# Nanobody replacements against a FixJ regulator

The target is the putative transcriptional regulatory protein FixJ from Parasutterella, possibly a single domain of it.

Target sequence: MLIRIVDDDEDLAESLKFLLEPEGWKVVSYLSAEDYLKSDAPSVEGCLLLDIRMPGLSGLELQEKMKERGWEVPIIFLTGHGDVDVAVQAMKFGAYDFLQKPVKAERLIQAISSVASILKEKRDYGASLEYWYKKFQLLTDRERSVTILASQGLLNQEISERLNISTRTVHTHRLNSYKKLDVHSTSDLAPIAALYRSRKITL

Starting nanobody, numbered sequentially along the chain: QVQLVETGGGLVQPGGSLRLSCTASGFIKKILLATWYRQAPGKQRELVAVINIIDNSENYTDSVRGRFTISRDNTKNMVYLQMNSLKPEDTAVYYCNVNFSPSWGQGTQVTVSS

A model of the two together, with the target as the first chain:
């Protein structure tokens, strides 16, 4: 996981590298928001430790620029003493956390580890959805429609009315779909519901 | 860099009103977050009010809540502080800030006295 530091204070950036590299993270620092925007590859998984009050583009303005570019690197703000009360309001712009300077090692590692856990969870969920997508492609067109509607909580009667087929036909398609998907109940269809919500599959 | 100029201060009697203005110029596209701070003699600069573009929420320090109103105009890059029911305790130099800029203006003096 790549830890990016954007702060105009070189001594602080070096202190943070010293604290973080023993944890096994790769650490890169930038002295300005402009240098960061020019040099980073935002697709590299990790997070950004971002000084909120900087010359040039401030941390808040950098965050806005990142949103404009579609950059989704998780941000943890670094705030000074005079900024703590206002930092809470700045969190509404979508930062993950903030840390008050002087930065305590324990709090820093905890904040970054929380981001790491969320990124891992997103990766694992995405891989799980790809598995279900491939299984879903094995269904016939009618089985797909019945399965999507069942995943949304519709009863056989409601599916029958929606698709203009008999409830017995709905039952047959549902039984065949459940066998192909290797599922045993409607609650097991949560991955199908998630694929439908994300528009990966359609009716 | 952002340049900040505060105006509208002056001498006023207790219970009076003033409207402070702040002009933000230089490299700024829009005001994302705007603040007013004040500093009385011998004290640290303290937050007075903040306004946030995301939800237009306004927050105030307790001593001014209900009496002061912060607002902004992004088309003119202006920030305002309407100050009503002024008290001697409000006497200070008032400073604005936008977007956590490290730049500060000279401030504008507000003096509340009979």
């Amino acid at each position: 996981m790549l830890i990016r530091i954007v702060d105009d204070d070189e001594d602080l950036a070096e202190s943070l590298k010293f604290l973080l590299e023993p944890e096994g993270w790769k650490v890169v620092s930038y002295l300005s928001a402009e240098d960061y925007l020019k040099s980073d590859a935002p697709s590299v998984e990790g997070c950004l430790l971002l000084d909120i009050r900087m010359p040039g583009l401030s941390g808040l303005e950098l965050q806005e620029k990142m949103k404009e570019r579609g950059w989704e690197v998780p941000i943890i703000f670094l705030t000074g003493h005079g900024d703590v009360d206002v930092a809470v309001q700045a969190m509404k712009f979508g930062a993950y956390d903030f840390l008050q300077k002087p930065v305590k090692a324990e709090r820093l590692i905890q904040a970054i580890s929380s981001v790491a856990s969320i990124l891992k969870e997103k990766r694992d969920y995405g891989a799980s959805l790809e598995y279900w997508y491939k299984k879903f492609q094995l269904l016939t067109d009618r089985e797909r429609s019945v399965t999507i509607l069942a995943s949304q909580g519709l009863l056989n009667q409601e599916i029958s009315e929606r698709l203009n087929i008999s409830t017995r036909t709905v039952h047959t398609h549902r039984l065949n779909s459940y066998k192909k998907l290797d599922v045993h109940s409607t609650s097991d269809l949560a991955p199908i519901a998630a694929l439908y919500r994300s528009r990966k599959i359609t009716l | 860099q952002v340049q900040l100029v505060e105006t509208g201060g002056g001498l006023v009697q207790p219970g009076g009103s003033l409207r402070l203005s702040c002009t933000a110029s230089g490299f700024i596209k829009k005001i994302l977050l705007a603040t007013w701070y004040r500093q009385a003699p011998g004290k640290q600069r303290e937050l007075v009010a903040v306004i946030n573009i995301i939800d237009n929420s306004e927050n105030y320090t307790d001593s001014v809540r209900g009496r002061f109103t912060i607002s902004r105009d992004n088309t003119k890059n202006m920030v305002y502080l309407q100050m009503n029911s002024l008290k001697p305790e409000d006497t200070a130099v008032y400073y604005c800030n936008v977007n956590f800029s490290p730049s500060w203006g000279q401030g504008t003096q507000v003096t509340v006295s009979s």

All structures and outcomes here are computed, so every statement about binding is a prediction and not a measurement.

## N52K

Q: The binder's Asn52, in CDR2, hydrogen-bonds to the backbone of target Gln89 and rests against target Phe93. What happens with lysine here?

A: The mutant ranks far worse than its parent, the starting design, and has no reliable binding pose. A long, charged side chain probably cannot reproduce the short amide's backbone bond.

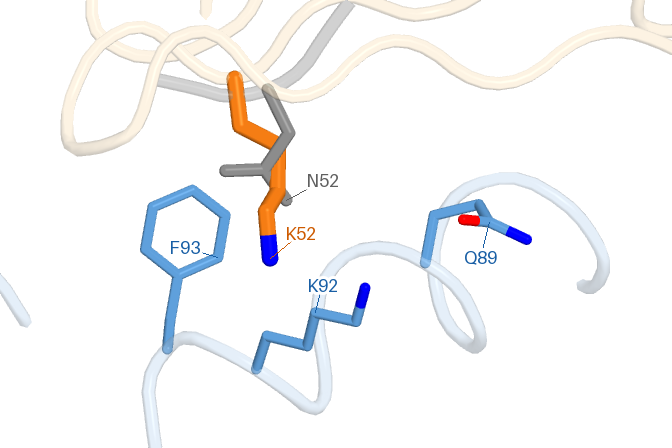
N52K near target Gln89, Lys92 and Phe93, with the old side chain gray, the new one orange and target residues blue. Here and below, any dashes link polar atoms that lie close in one sampled model; some don't hold up in repeat predictions, and the text doesn't count them.

## N59E

Q: The binder's CDR2 residue Asn59 only grazes target Gln89. How does glutamate fare?

A: The predicted effect is strongly negative, and the model cannot place the binder with confidence. So light a contact does not explain the loss, though charge repulsion from target Asp85 is conceivable.

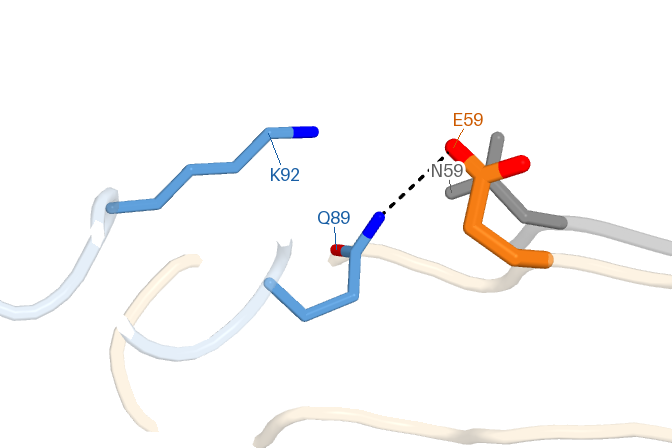
N59E with target Gln89 and Lys92.

## N99Q/S101K

Q: In CDR3, the binder's Asn99 hydrogen-bonds to target Glu61 and, through its backbone, to target Ser58. Its Ser101 makes a backbone bond to target Arg53. What do glutamine and lysine do, respectively?

A: The calculation heavily disfavors the pair, leaving the pose uncertain. Glutamine may overreach Glu61, or lysine may repel Arg53; the two effects cannot be separated.

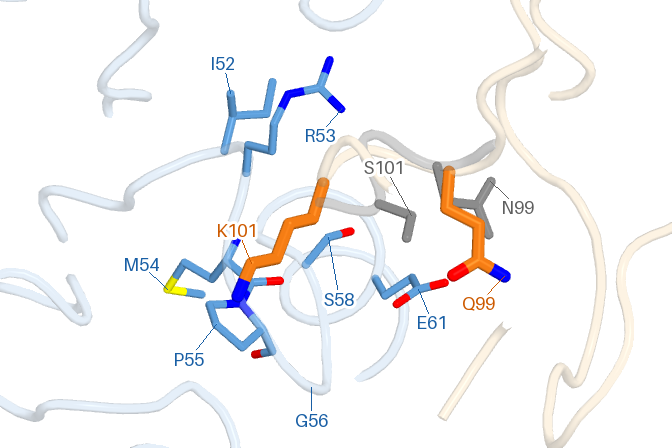
N99Q/S101K overlaid on the parent's pose, near target Arg53, Ser58 and Glu61.

## N52Y

Q: The binder's Asn52 sits against target Gln89 and Phe93. What if it becomes tyrosine?

A: This ranks far worse, with no trustworthy pose. Two aromatic rings can stack, but as with lysine, the larger side chain probably crowds the site and forfeits the bond to the target's backbone.

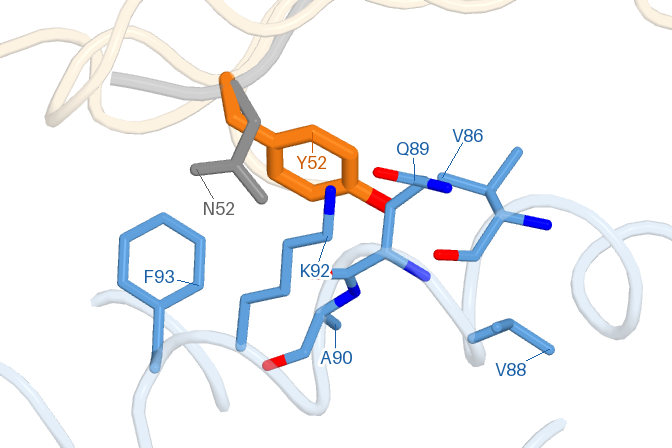
N52Y overlaid on the parent's pose, beside target Gln89 and Phe93.

## T35L

Q: The binder's Thr35, in CDR1, touches Val86 on a target helix. How does leucine compare?

A: The predicted effect is large and negative, and no dependable complex emerges. Leucine suits valine chemically, so shape is the likelier problem: it branches farther from the backbone than threonine does.

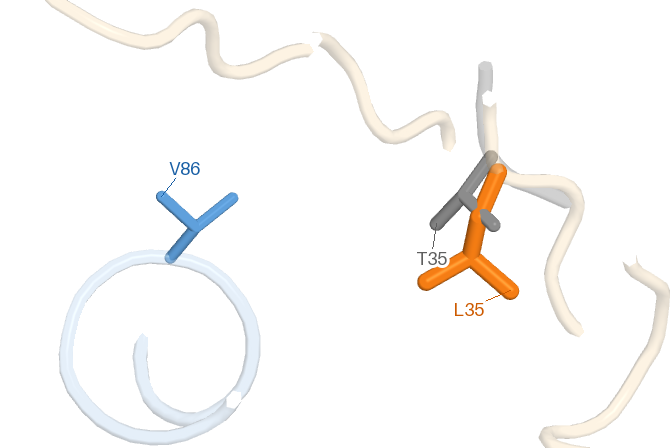
T35L beside target Val86.

## D55Y

Q: The binder's Asp55, in CDR2, forms a salt bridge with target Lys92. What follows from tyrosine in its place?

A: The mutant is strongly disfavored, and its placement is unresolved. A neutral ring cannot balance lysine's charge, which suggests that the salt bridge helps anchor CDR2.

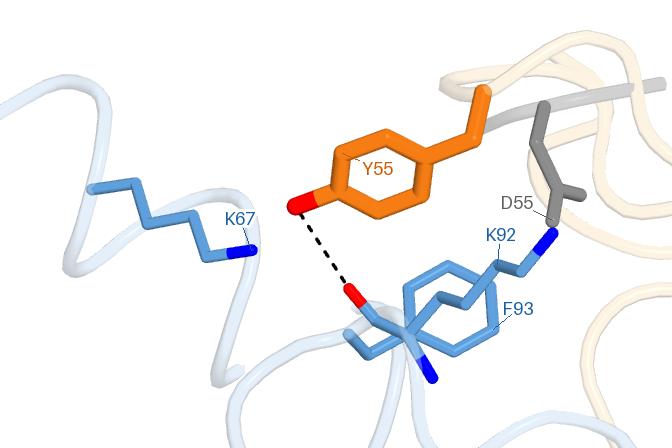
D55Y with target Lys67, Lys92 and Phe93.

## N52P/S57P

Q: The binder's Asn52 bonds to the backbone of target Gln89, and its Ser57 to target Lys92. What if both become proline?

A: The ranking is far worse, without a credible pose. Proline can make neither side-chain bond and may distort CDR2, though either replacement could be responsible.

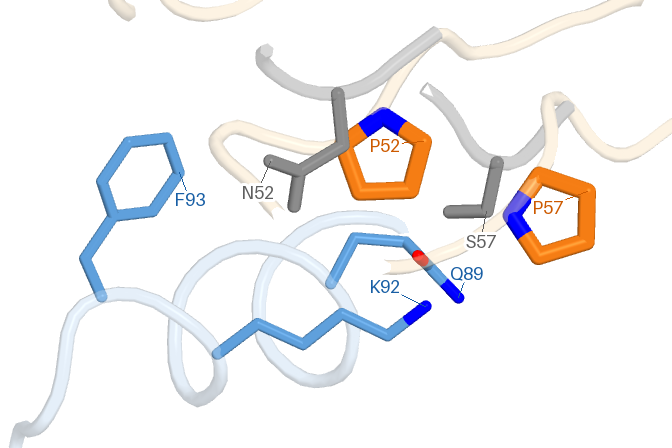
N52P/S57P overlaid on the parent's pose, near target Gln89, Lys92 and Phe93.

## L32K

Q: In CDR1, the binder's Leu32 lies against target Leu60, Glu61, Glu64 and Phe93. How does lysine do among these neighbors?

A: It is sharply disfavored by the calculation, which settles on no convincing pose. Despite the two glutamates, the position probably needs nonpolar packing against Leu60 and Phe93, where burying a charge would be costly.

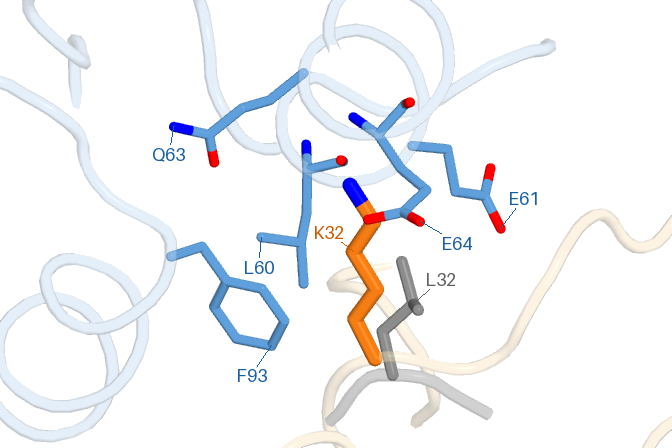
L32K overlaid on the parent's pose, among target Leu60, Glu61, Glu64 and Phe93.

## L33V

Q: The binder's Leu33, also in CDR1, contacts target Leu60, Val86 and Gln89. What does valine change?

A: The mutant ranks far worse and cannot be reliably positioned. Valine is hydrophobic but shorter, so it may fail to span these residues.

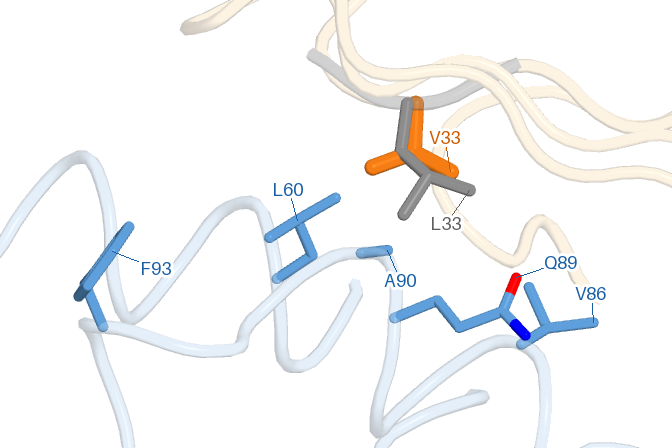
L33V near target Leu60, Val86 and Gln89.

## T35I

Q: What happens when isoleucine replaces the binder's Thr35, next to target Val86?

A: The ranking is about unchanged, and the parent stays. Ile35 still touches Val86, while binder Leu33 loses that contact and binder Phe100 loses target Ala90. Isoleucine branches at the same carbon as threonine, which may explain why it is tolerated and leucine is not.

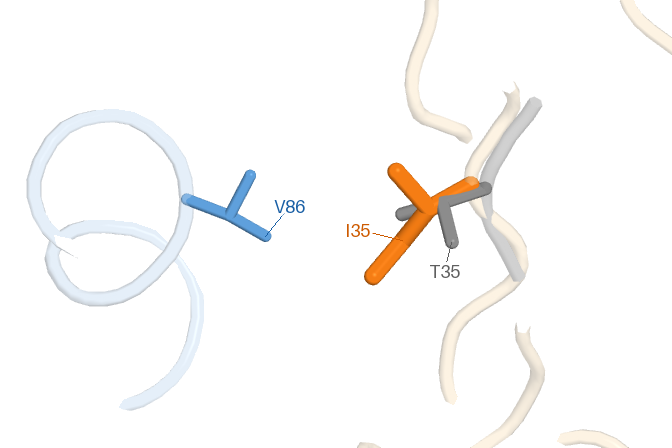
T35I beside target Val86.

## I54K

Q: The binder's Ile54, in CDR2, leans on target Phe93. What is the effect of lysine?

A: The predicted effect is positive, and this mutant becomes the parent. Lys54 packs against both Phe93 and Lys92 of the target. Its long hydrocarbon stem plausibly adds enough contact to outweigh the nearby positive charge of target Lys67.

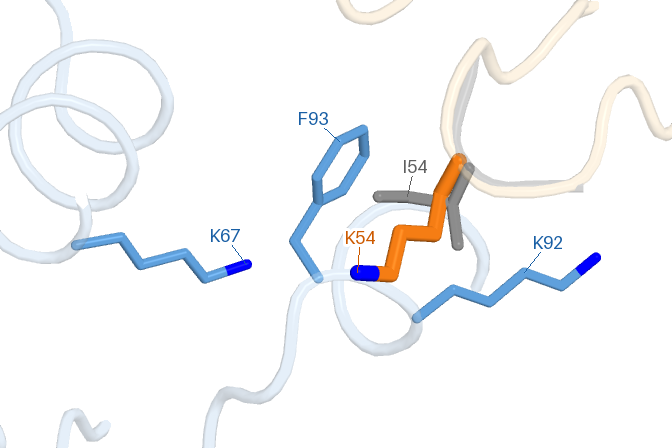
I54K with target Lys67, Lys92 and Phe93.

## P102S

Q: In CDR3, the binder's Pro102 rests on the target loop at Arg53, Met54 and Pro55. How does serine compare?

A: The calculation favors it, so P102S joins I54K in the parent. Ser102 hydrogen-bonds to the backbone of target Met54, a likely source of the gain, since proline has no donor. Elsewhere, binder Leu32 loses target Glu61, and binder Lys54 is no longer close to target Lys67.

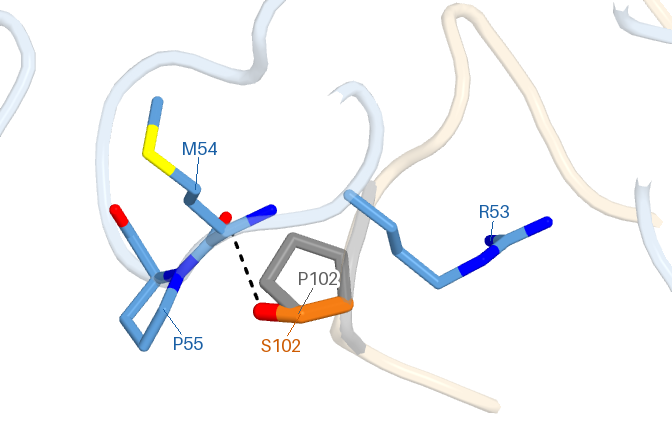
P102S near target Arg53, Met54 and Pro55, with the old binder overlaid on the new pose.

## K29Y

Q: In the current parent, the binder's CDR1 residue Lys29 forms a salt bridge with target Glu68. What does tyrosine do?

A: The predicted effect is neutral, and the parent is retained. Tyr29 lies against target Glu61 and Lys65, packing that may roughly compensate for the lost bridge.

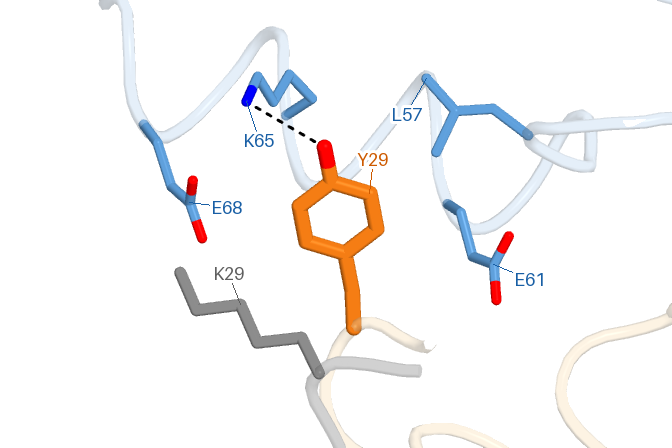
K29Y with target Glu61, Lys65 and Glu68.

## L33S/N99K

Q: The binder's Leu33 now contacts target Val86, Gln89 and Ala90, while its Asn99 bonds to target Ser58 and Glu61. What comes of serine at 33 and lysine at 99?

A: Together they rank far worse, and the binding pose is in doubt. Serine gives up nonpolar bulk, as valine did, and lysine may be too long to pair with Glu61. Neither can be blamed individually.

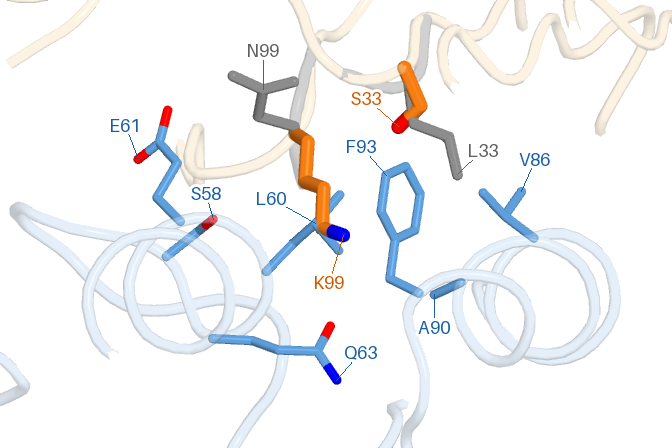
L33S/N99K overlaid on the parent's pose, near target Ser58, Glu61, Val86 and Ala90.

## N59Y

Q: In this parent, the binder's Asn59 hydrogen-bonds to target Gln89. How does tyrosine fare?

A: The calculation strongly disfavors it. Tyr59 touches Gln89 without the hydrogen bond, binder Ile53 loses target Phe93, and binder Lys54 and Asp55 lose their packing against target Lys92. The ring may displace CDR2; glutamate, also larger than asparagine, did poorly here too.

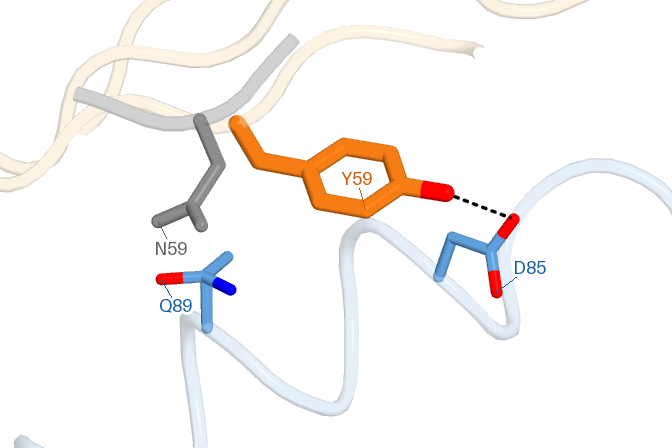
N59Y with target Asp85 and Gln89.

## I53T/F100I

Q: The binder's CDR2 residue Ile53 touches target Phe93, and its CDR3 residue Phe100 nestles among target Ile52, Arg53, Leu60, Asp83, Val86 and Ala90. What happens with threonine at 53 and isoleucine at 100?

A: The mutant ranks better, and both replacements are kept. Thr53 only brushes Phe93, while Ile100 retains target Ile52, Arg53, Leu60 and Val86. Binder Tyr37 and Asn52 gain hydrogen bonds to target Arg53 and Gln89 respectively, and binder Leu47 meets target Asp85. Binder Leu33 and Thr35 lose target Val86. Smaller side chains may let the binder settle differently, but neither replacement can be credited alone.

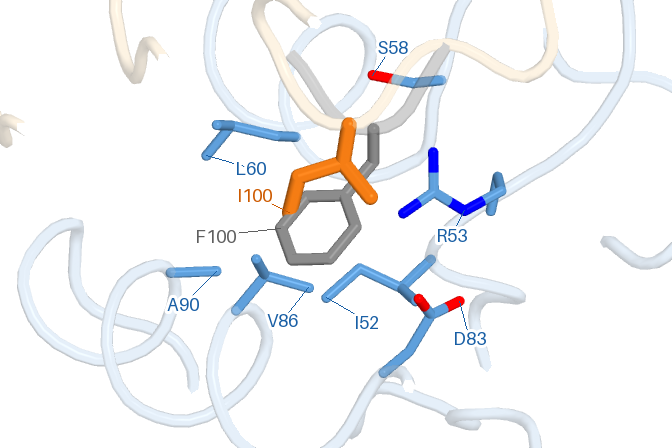
F100I among target Ile52, Arg53, Leu60, Asp83, Val86 and Ala90.

## I53T/I54K/F100I/P102S

The best design overall carries these four replacements. It ranks far better than the starting nanobody, and its interface is predicted with confidence.

Final sequence: QVQLVETGGGLVQPGGSLRLSCTASGFIKKILLATWYRQAPGKQRELVAVINTKDNSENYTDSVRGRFTISRDNTKNMVYLQMNSLKPEDTAVYYCNVNISSSWGQGTQVTVSS

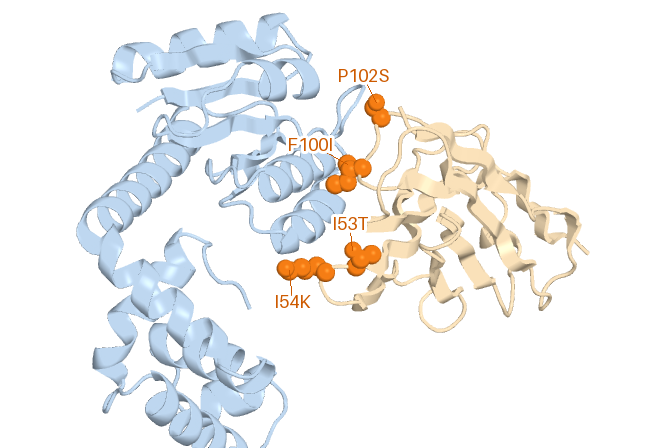
The final complex, with the target pale blue, the binder pale orange and side chains that differ from the start as orange spheres.

## What this target asks of a binder

The predictions favor nonpolar side chains over the target's Leu60, Val86 and Phe93. On the binder, that means leucine at 32 and 33 and a hydrophobic residue at 100, where isoleucine serves in the best design. Position 35 accepts the beta-branched threonine or isoleucine.

Along target Gln89 and Lys92, they favor compact polar partners: binder Asn52 and Asn59, with Asp55 for the salt bridge. Lysine at binder position 54 adds packing against target Lys92 and Phe93, and serine at 102 offers a donor to the backbone of target Met54. Binder Ser57, Asn99 and Ser101 also make hydrogen bonds, but their importance is less certain because they are replaced only in double mutants. Binder position 29 accepts lysine or tyrosine.

The calculation argues against enlarging binder residues 52 or 59, placing a charge at 32, shortening 33, using leucine at 35, or trading the acid at 55 for an aromatic ring.